# Swapping residues in a nanobody against a phage head-tail adaptor

Our target is a bacteriophage head-tail adaptor from Clostridium.

Target sequence: MDLNTRIDFIIEKNITDEDGFDISTKEVVYSCWANRKVLSASKEFLSSGTDNYKEVVSFGVRYCPFTSELDSLSYKIKHKGKTYNIIQVDDTSKDFIYFKGENVNGQ

Starting nanobody, numbered sequentially rather than by an antibody scheme: QVQLVESGGGLVRPGGSLRLSCAASGSSIRLDIMGWYRQAPGKQRELVARILYGGGAYYADSVKGRFTISRDNAKNAVYLQMNSLKPEDTAVYYCNAISVRGTIRDYWGQGTQVTVSS

Here is the predicted structure of the unmutated complex.
């Protein structure tokens, strides 16, 4: 498997600002090389003339103690400015872990 | 309220070793990610090492092979074994912990000074 692109695993954590308000901030927890494979892309025409689309991508990374602890509940994947919600983790291979990520509207 | 308390800092000669300890008190909340950061005078704080609940660890390139992070989940404690210390390792070392259950928040210790000097 060719690991030819960089991805970041991120968390969205809450901190208290100087005024006592809770605010959300993003932190990169781990970065690594990955294989990226588009599994599906769907496009829906909106009445405003803009498209709504969803992209599902498989990110394959090398198995290691750190990547084996990353899960869909707490982590998201960032790749080239897009944030993917992790919707499935496949760790059955023991050489590689596959994270299925979903991105909506290129966000 | 979770409080992180560091210990084990001090003055050591180049090539020496120190072991930093950090323990959480005041709550039994699970600390999923624990780690050590350091900040030298006039520099930005940088990640030194990070360890997940199950023992997965990550190290900055500048310390890889010389420092070892470990944790004791029963004590809510994290440790940093620092070997082959260099003057460039001189900094205040901060313990950091993150709970990823519920609202994701981090906690910081007040820091412990490490000085590597001949």
């Amino acid at each position: 498997m060719d690991l030819n692109t960089r991805i970041d695993f991120i968390i969205e954590k809450n901190i208290t600002d100087e005024d006592g308000f809770d605010i959300s901030t993003k932190e990169v927890v781990y970065s690594c090389w990955a294989n990226r494979k588009v599994l599906s892309a769907s496009k829906e025409f909106l009445s405003s003339g803009t498209d709504n689309y969803k992209e599902v991508v498989s990110f394959g990374v090398r198995y290691c103690p750190f990547t084996s602890e990353l899960d869909s509940l707490s982590y998201k994947i960032k790749h080239k400015g897009k944030t993917y919600n992790i919707i499935q983790v496949d760790d059955t291979s023991k050489d590689f872990i596959y994270f299925k990520g979903e991105n909506v509207n290129g966000q | 309220q979770v409080q992180l308390v560091e210990s084990g800092g001090g003055l050591v000669r180049p090539g020496g070793s120190l072991r930093l300890s950090c323990a959480a008190s005041g709550s039994s909340i699970r600390l999923d990610i624990m780690g050590w950061y350091r900040q030298a005078p006039g520099k930005q704080r940088e990640l030194v090492a990070r360890i997940l609940y199950g023992g997965g660890a990550y190290y900055a390139d500048s310390v890889k092979g010389r420092f070892t992070i470990s944790r004791d989940n029963a004590k809510n404690a994290v440790y940093l074994q620092m070997n082959s210390l260099k003057p460039e390792d001189t900094a205040v070392y901060y313990c950091n912990a993150i709970s990823v259950r519920g609202t994701i928040r981090d906690y910081w210790g007040q820091g412990t000074q490490v000085t590597v000097s001949s």

Every structure and binding outcome here is computed, and none is measured.

## Arginine 50 to lysine, aspartate 106 to leucine

Let's begin with the starting nanobody as the baseline. Its Arg50, in CDR2, forms a salt bridge with target Glu27, hydrogen-bonds to the Val29 backbone, and rests against Val29 and Phe66. Its Asp106, in CDR3, pairs with target Lys13 but lies near the like-charged Glu27.

Swapping both is predicted to weaken binding, and the mutant cannot be placed reliably. Lysine lacks arginine's broad hydrogen-bonding head, and leucine cannot form a salt bridge, so either could be responsible.

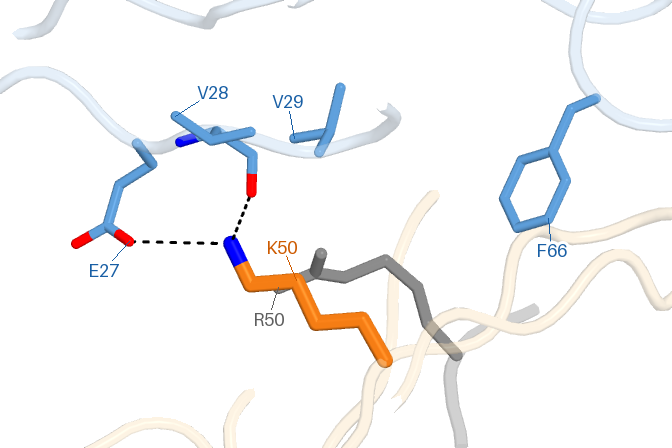
Arginine 50 to lysine, with the old side chain in gray, the new in orange, and target Glu27, Val28, Val29 and Phe66 in blue. Here and below, any dashes link polar atoms that lie close in one sampled model; some don't hold up in repeat predictions, and the text doesn't count them.

## Glycine 54 to aspartate

Gly54 sits in a run of CDR2 glycines whose backbones hydrogen-bond to Glu69, on a target helix.

The calculation disfavors aspartate here and settles on no dependable pose. A plausible reason is repulsion between the new carboxylate and Glu69.

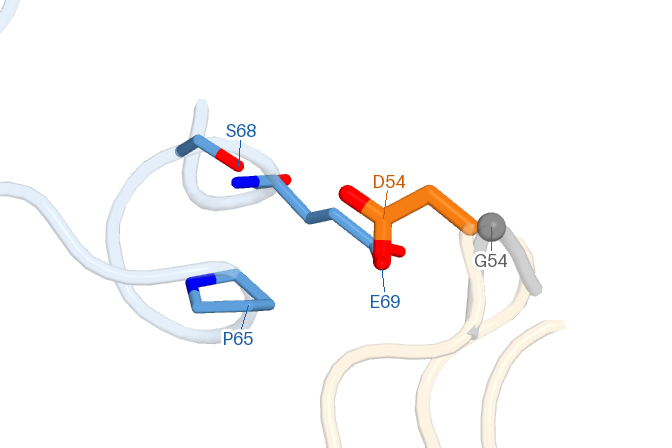
Glycine 54 to aspartate, overlaid on the earlier pose near target Pro65, Ser68 and Glu69.

## Tyrosine 58 to isoleucine

Further along CDR2, Tyr58 leans on two aromatic target residues, Tyr30 and Phe66.

This mutant is superior by the score and becomes the baseline. Ile58 touches the same rings, perhaps fitting them better with its compact shape. Notice that it wins despite losses in CDR3: Thr103 leaves target Asn14, while Ile104 gives up packing on Glu12 and its backbone-to-backbone hydrogen bond with Asn14.

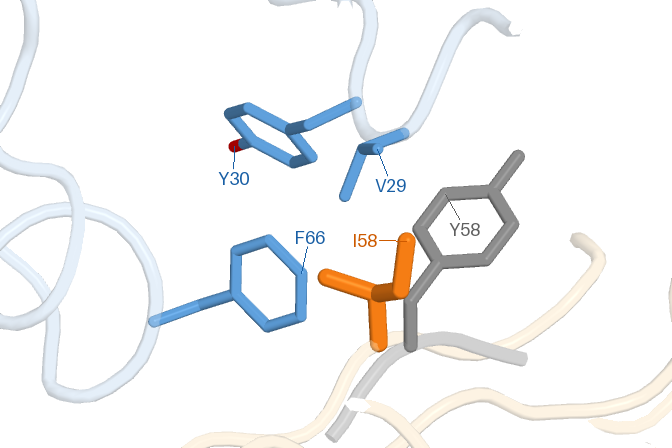
Tyrosine 58 to isoleucine, beside target Val29, Tyr30 and Phe66.

## Threonine 103 to arginine

In our new baseline, Thr103 of CDR3 has no lasting contact with the target.

With arginine there, predicted binding is essentially unchanged, so we keep threonine. Arg103 only grazes target Asn14 and Asp22, and a nearby acid apparently offers little unless a salt bridge forms.

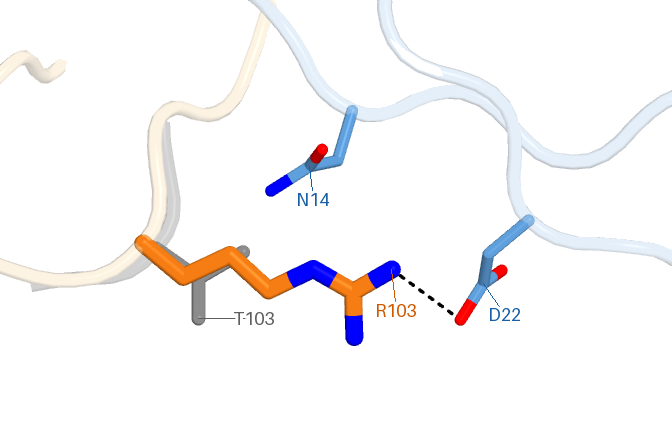
Threonine 103 to arginine, near target Asn14 and Asp22.

## Isoleucine 104 to leucine

Next door, Ile104 lies against Ile11 and Lys13 on a target strand.

Leucine is inferior by the score. It reaches the same partners with a differently branched side chain, so the contacts leave the drop unexplained.

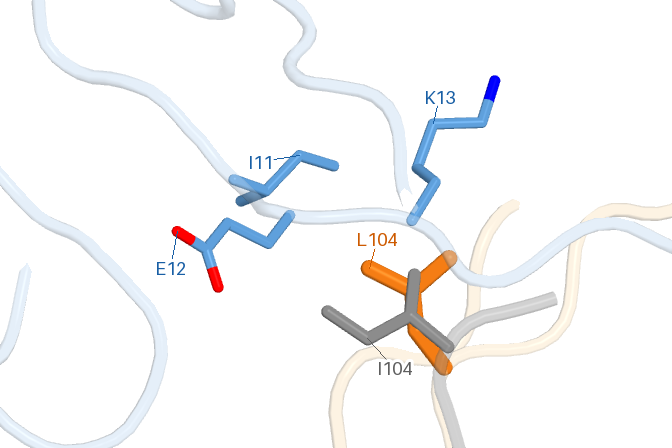
Isoleucine 104 to leucine, alongside target Ile11, Glu12 and Lys13.

## Isoleucine 33 to phenylalanine

Now we move to CDR1, where Ile33 makes a hydrophobic contact with target Val29.

The swap is predicted to weaken binding, and the mutant's placement becomes uncertain. Phenylalanine is hydrophobic too, but its rigid ring may need more room than this spot offers.

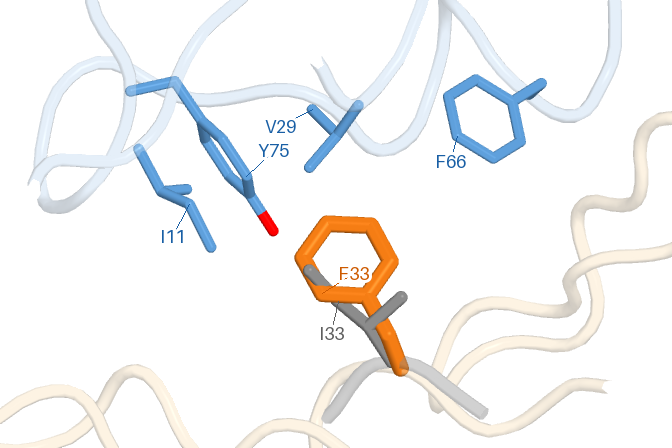
Isoleucine 33 to phenylalanine, among target Ile11, Val29, Phe66 and Tyr75.

## Glycine 54 to alanine, glycine 56 to asparagine

Both of these CDR2 glycines offer backbone hydrogen bonds to target Glu69.

The pair is strongly disfavored by the calculation, with no trustworthy pose. Glycine permits backbone angles that other residues resist, so the loop may lose its shape around Glu69. We cannot tell which swap matters more.

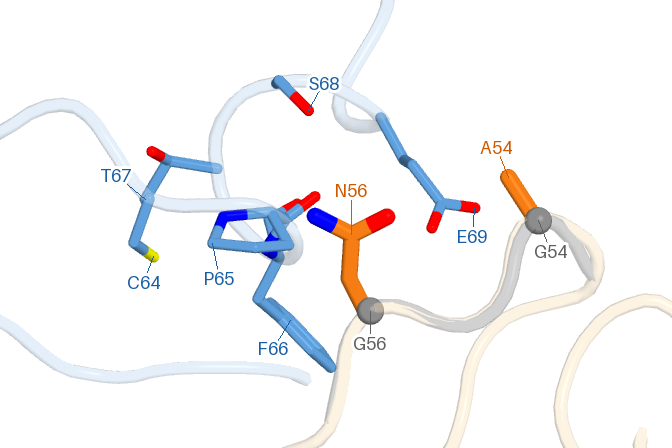
Glycine 54 to alanine and glycine 56 to asparagine, overlaid on the earlier pose beside target residues Cys64 through Glu69.

## Arginine 50 to serine, isoleucine 104 to valine

In this baseline, the nanobody's Arg50 pairs with target Glu27, bonds to the Val28 and Val29 backbones, and touches Val29 and Phe66. Its Ile104 still meets target Ile11 and Lys13.

By the score, this mutant is far inferior, and its position on the target is unresolved. Serine has neither arginine's charge nor its reach, which makes it a natural suspect, but the valine may contribute too.

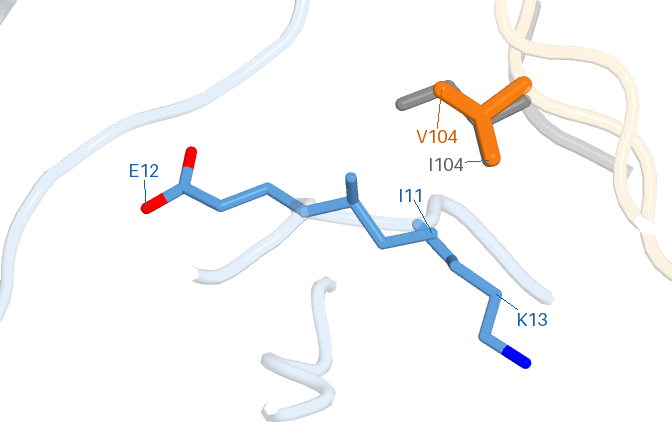
Isoleucine 104 to valine, next to target Ile11, Glu12 and Lys13.

## Arginine 50 to tryptophan

Here Arg50 changes alone, so we are testing its links to target Glu27, Val28, Val29 and Phe66.

Binding is predicted to weaken sharply, and no convincing complex emerges. Tryptophan supplies bulk but no charge. Arginine probably suits this site because it can pair with an acid, bond to backbone and pack, all at once.

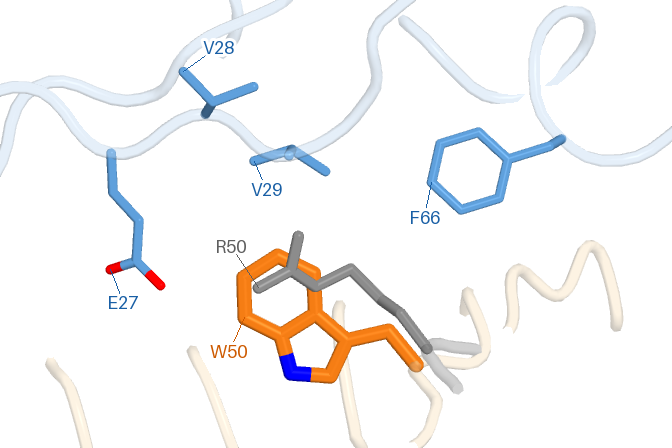
Arginine 50 to tryptophan, facing target Glu27, Val28, Val29 and Phe66.

## Leucine 52 to isoleucine, glycine 54 to aspartate

Within CDR2, Leu52 nestles against target Phe66 and Glu69, while Gly54 bonds to Glu69 through its backbone.

The calculation heavily disfavors the combination and leaves the pose in doubt. Aspartate was already costly in the starting design. Isoleucine, which branches closer to the backbone, may add a poor fit, but we never see it alone.

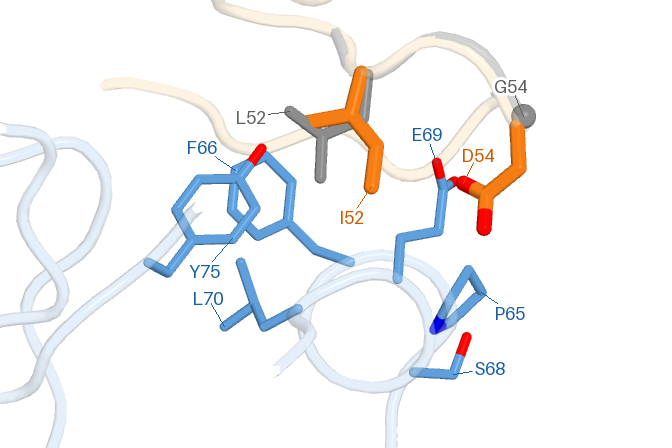
Leucine 52 to isoleucine and glycine 54 to aspartate, overlaid on the earlier pose near target Pro65, Phe66, Glu69 and Tyr75.

## Isoleucine 29 to leucine, glycine 54 to lysine

The nanobody's Ile29, in CDR1, makes no persistent target contact. Its Gly54, as before, bonds to target Glu69.

This mutant is predicted to strengthen binding greatly, and both swaps enter the baseline. Leu29 stays clear of the target, while Lys54 keeps the backbone bond and also packs against Glu69. The nanobody's Tyr53 gains a backbone bond to that glutamate too. In CDR3, Thr103 and Ile104 recover their lost links to target Asn14, although Val100 and Ile104 slip off Ile11.

A positive charge near Glu69 makes chemical sense, given how aspartate fared. But no salt bridge appears, and we cannot divide the credit between the swaps.

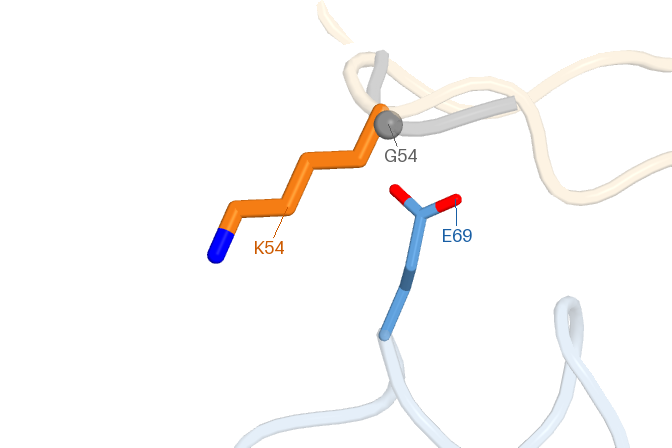
Glycine 54 to lysine, beside target Glu69.

## Glycine 56 to tyrosine

Back in the same loop, Gly56 supplies a backbone hydrogen bond to target Glu69.

Tyrosine proves inferior by the score. That bond disappears, the ring settles on target Tyr30 and Phe66, and the pose shifts. The nanobody's Ile33 now touches target Ile11, and its Tyr37 and Arg50 pack on Glu27. However, Arg50 and Leu52 both leave target Phe66, and Arg50 loses its bond to the Val29 backbone. The new packing seems to displace more useful contacts.

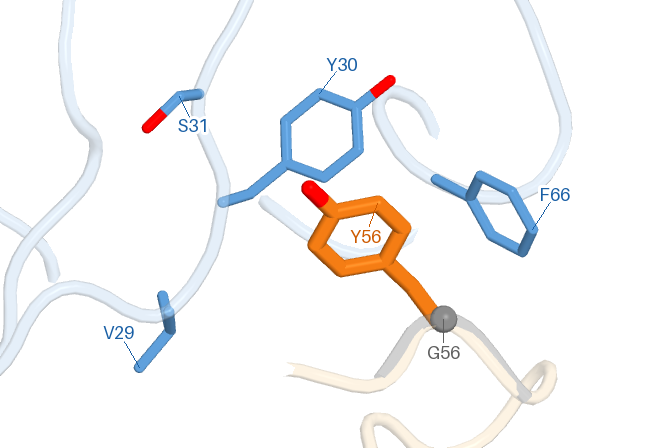
Glycine 56 to tyrosine, with the old binder overlaid on the new pose near target Val29, Tyr30, Ser31 and Phe66.

## Leucine 52 to valine

This swap shortens CDR2's Leu52, which rests on target Phe66 and Glu69.

The predicted result is much weaker binding. Val52 reaches only Phe66, Gly55 loses its bond to Glu69, and Arg50 lets go of target Phe66 and the Val29 backbone. New contacts do not compensate: the nanobody's Arg30 pairs with target Glu69, its Lys54 meets Pro65, and its Val100 meets Tyr75. Leucine's reach probably helps seat the whole loop.

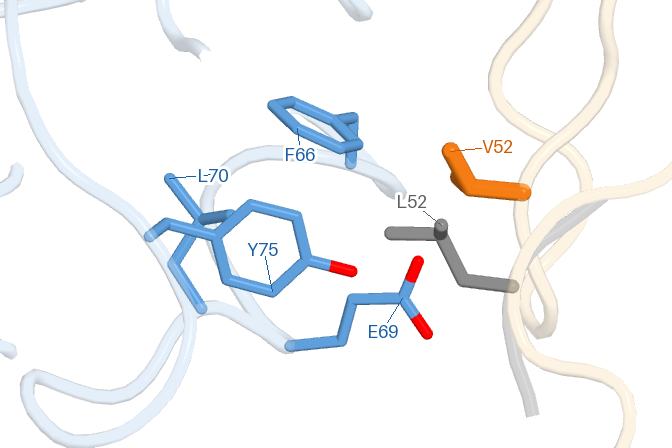
Leucine 52 to valine, among target Phe66, Glu69, Leu70 and Tyr75.

## Isoleucine 58 to tyrosine

Now the original tyrosine replaces CDR2's Ile58, which lies against target Tyr30 and Phe66.

The reversal is strongly disfavored by the calculation. Tyrosine touches the same rings, and the nanobody's Ile104 even regains target Glu12. The contacts don't explain the loss, but isoleucine has now prevailed in two backgrounds, which suggests a better fit.

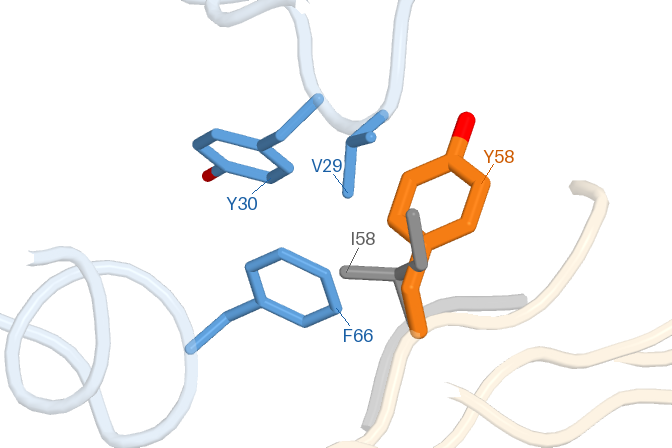
Isoleucine 58 to tyrosine, beside target Val29, Tyr30 and Phe66.

## Isoleucine 104 to glutamine

At this stage, CDR3's Ile104 packs on target Lys13 and shares a backbone-to-backbone hydrogen bond with Asn14.

The calculation favors glutamine, and we carry it into the baseline. Gln104 keeps the backbone bond but drops the packing, and Thr103 leaves target Asn14. Meanwhile, the nanobody's Val100 returns to target Ile11 and its Arg101 gains a salt bridge with Asp71. The benefit may be indirect, with a flexible polar side chain letting CDR3 settle differently.

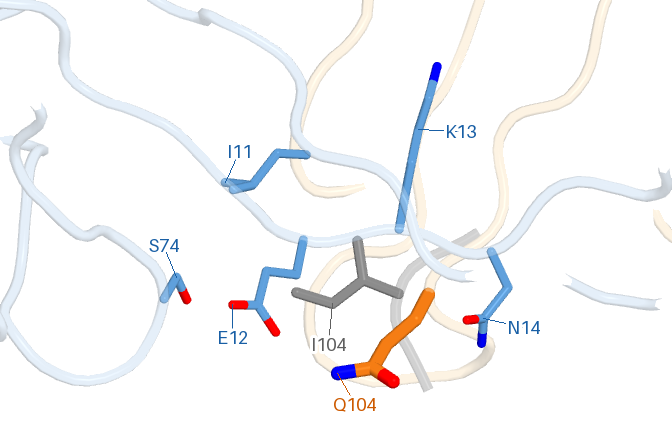
Isoleucine 104 to glutamine, near target Ile11, Lys13, Asn14 and Ser74.

## Arginine 105 to histidine

Arg105, in CDR3, lies along target Asn14, hydrogen-bonds to Thr16 and forms a salt bridge with Asp22.

Histidine is predicted to weaken binding. It merely brushes Asn14, and the bridge between the nanobody's Arg101 and target Asp71 also disappears. Being shorter and mostly neutral, histidine probably cannot stand in for arginine here.

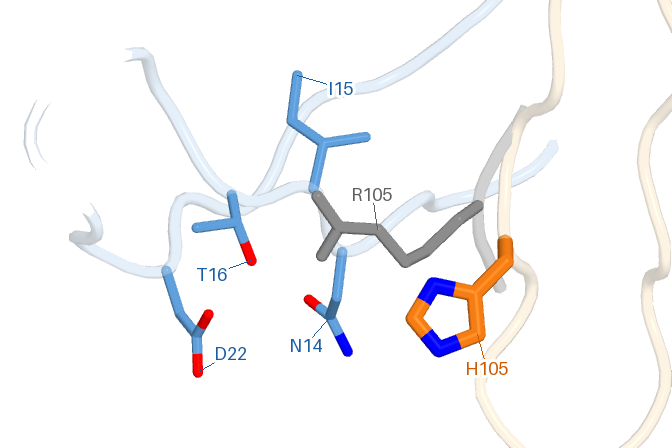
Arginine 105 to histidine, facing target Asn14, Ile15, Thr16 and Asp22.

## Tyrosine 53 to arginine

Tyr53, in CDR2, holds target Glu69 through a backbone hydrogen bond.

By the score, the mutant is about level with the baseline, so tyrosine stays. Arg53 makes the same bond and adds no salt bridge. The backbone seems to do the work at this position.

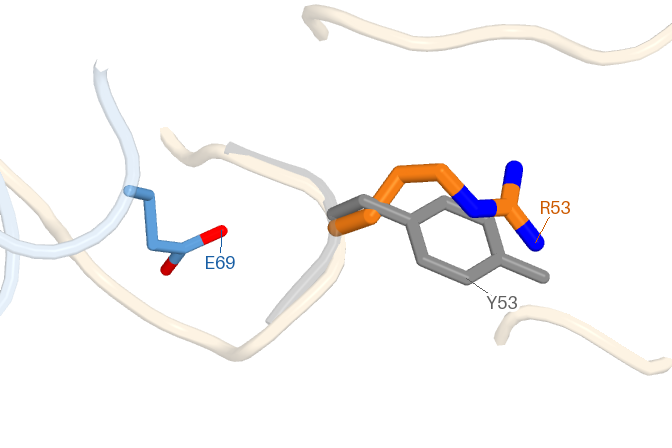
Tyrosine 53 to arginine, beside target Glu69.

## Isoleucine 33 to valine, leucine 52 to glycine

The nanobody's Ile33 now touches target Ile11 and Val29, while its Leu52 covers Phe66 and Glu69.

Trimming both is far inferior by the score, and no reliable pose remains. The smaller residues likely leave gaps. Shortening Leu52 was already very costly, so this tells us little about valine at position 33.

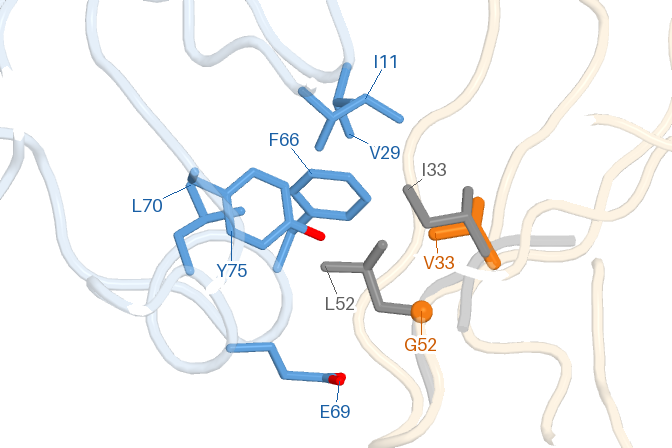
Isoleucine 33 to valine and leucine 52 to glycine, overlaid on the earlier pose near target Ile11, Val29, Phe66 and Glu69.

## Isoleucine 33 to tyrosine

Here Ile33 alone is swapped, at its CDR1 site against target Ile11 and Val29.

The calculation strongly disfavors this mutant and cannot place it with confidence. As with phenylalanine, the ring probably crowds the site, and tyrosine's hydroxyl may be awkward to bury.

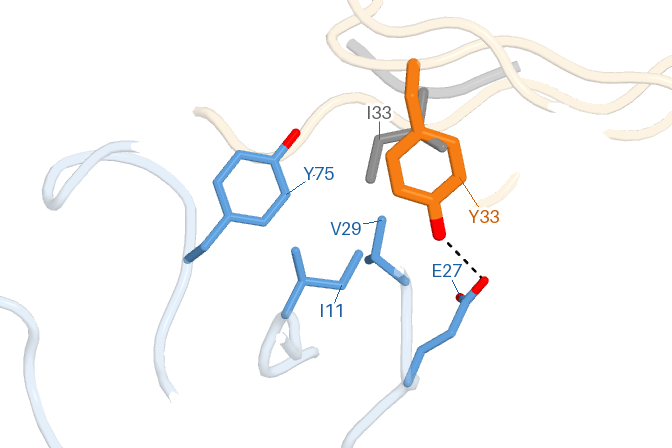
Isoleucine 33 to tyrosine, among target Ile11, Glu27, Val29 and Tyr75.

## The resulting design

Our best design carries isoleucine 29 to leucine, glycine 54 to lysine, tyrosine 58 to isoleucine and isoleucine 104 to glutamine. It is far superior to the start by the score, and its interface is predicted with confidence.

Final sequence: QVQLVESGGGLVRPGGSLRLSCAASGSSLRLDIMGWYRQAPGKQRELVARILYKGGAIYADSVKGRFTISRDNAKNAVYLQMNSLKPEDTAVYYCNAISVRGTQRDYWGQGTQVTVSS

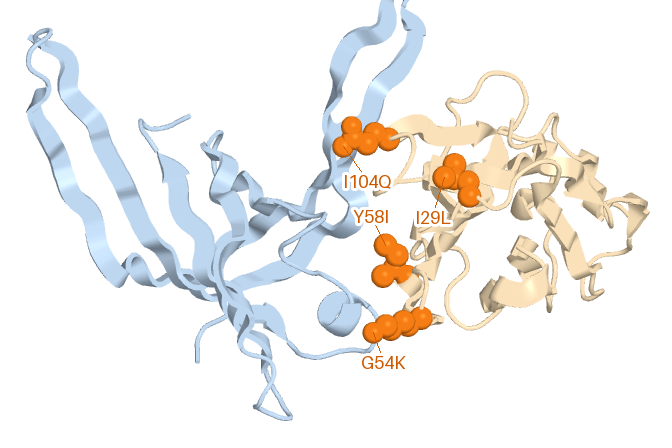
The whole final complex, with the target in pale blue, the binder in pale orange, and side chains that differ from the start as orange spheres.

## What this target wants

The predictions put much of the interface on CDR2. They favor arginine at nanobody position 50, facing target Glu27, Val28, Val29 and Phe66, and leucine at 52, against Phe66 and Glu69. Positions 53 through 56 should keep their backbones bonded to Glu69, with glycine retained at 56. Position 53 accepts tyrosine or arginine, and lysine at 54 is favored, at least alongside Leu29.

For hydrophobic packing, the calculation prefers isoleucine to aromatics, both at position 33, against target Ile11 and Val29, and at 58, against Tyr30 and Phe66.

In CDR3, it favors glutamine at 104, with its backbone bonded to target Asn14, and arginine at 105, reaching Thr16 and Asp22. The modelled salt bridges from the nanobody's Arg101 to target Asp71 and from its Asp106 to Lys13 look useful, though neither residue is swapped alone.

Finally, the predictions argue against an acid at 54, a shorter side chain at 52, a ring at 33, 56 or 58, and giving up the arginines at 50 and 105.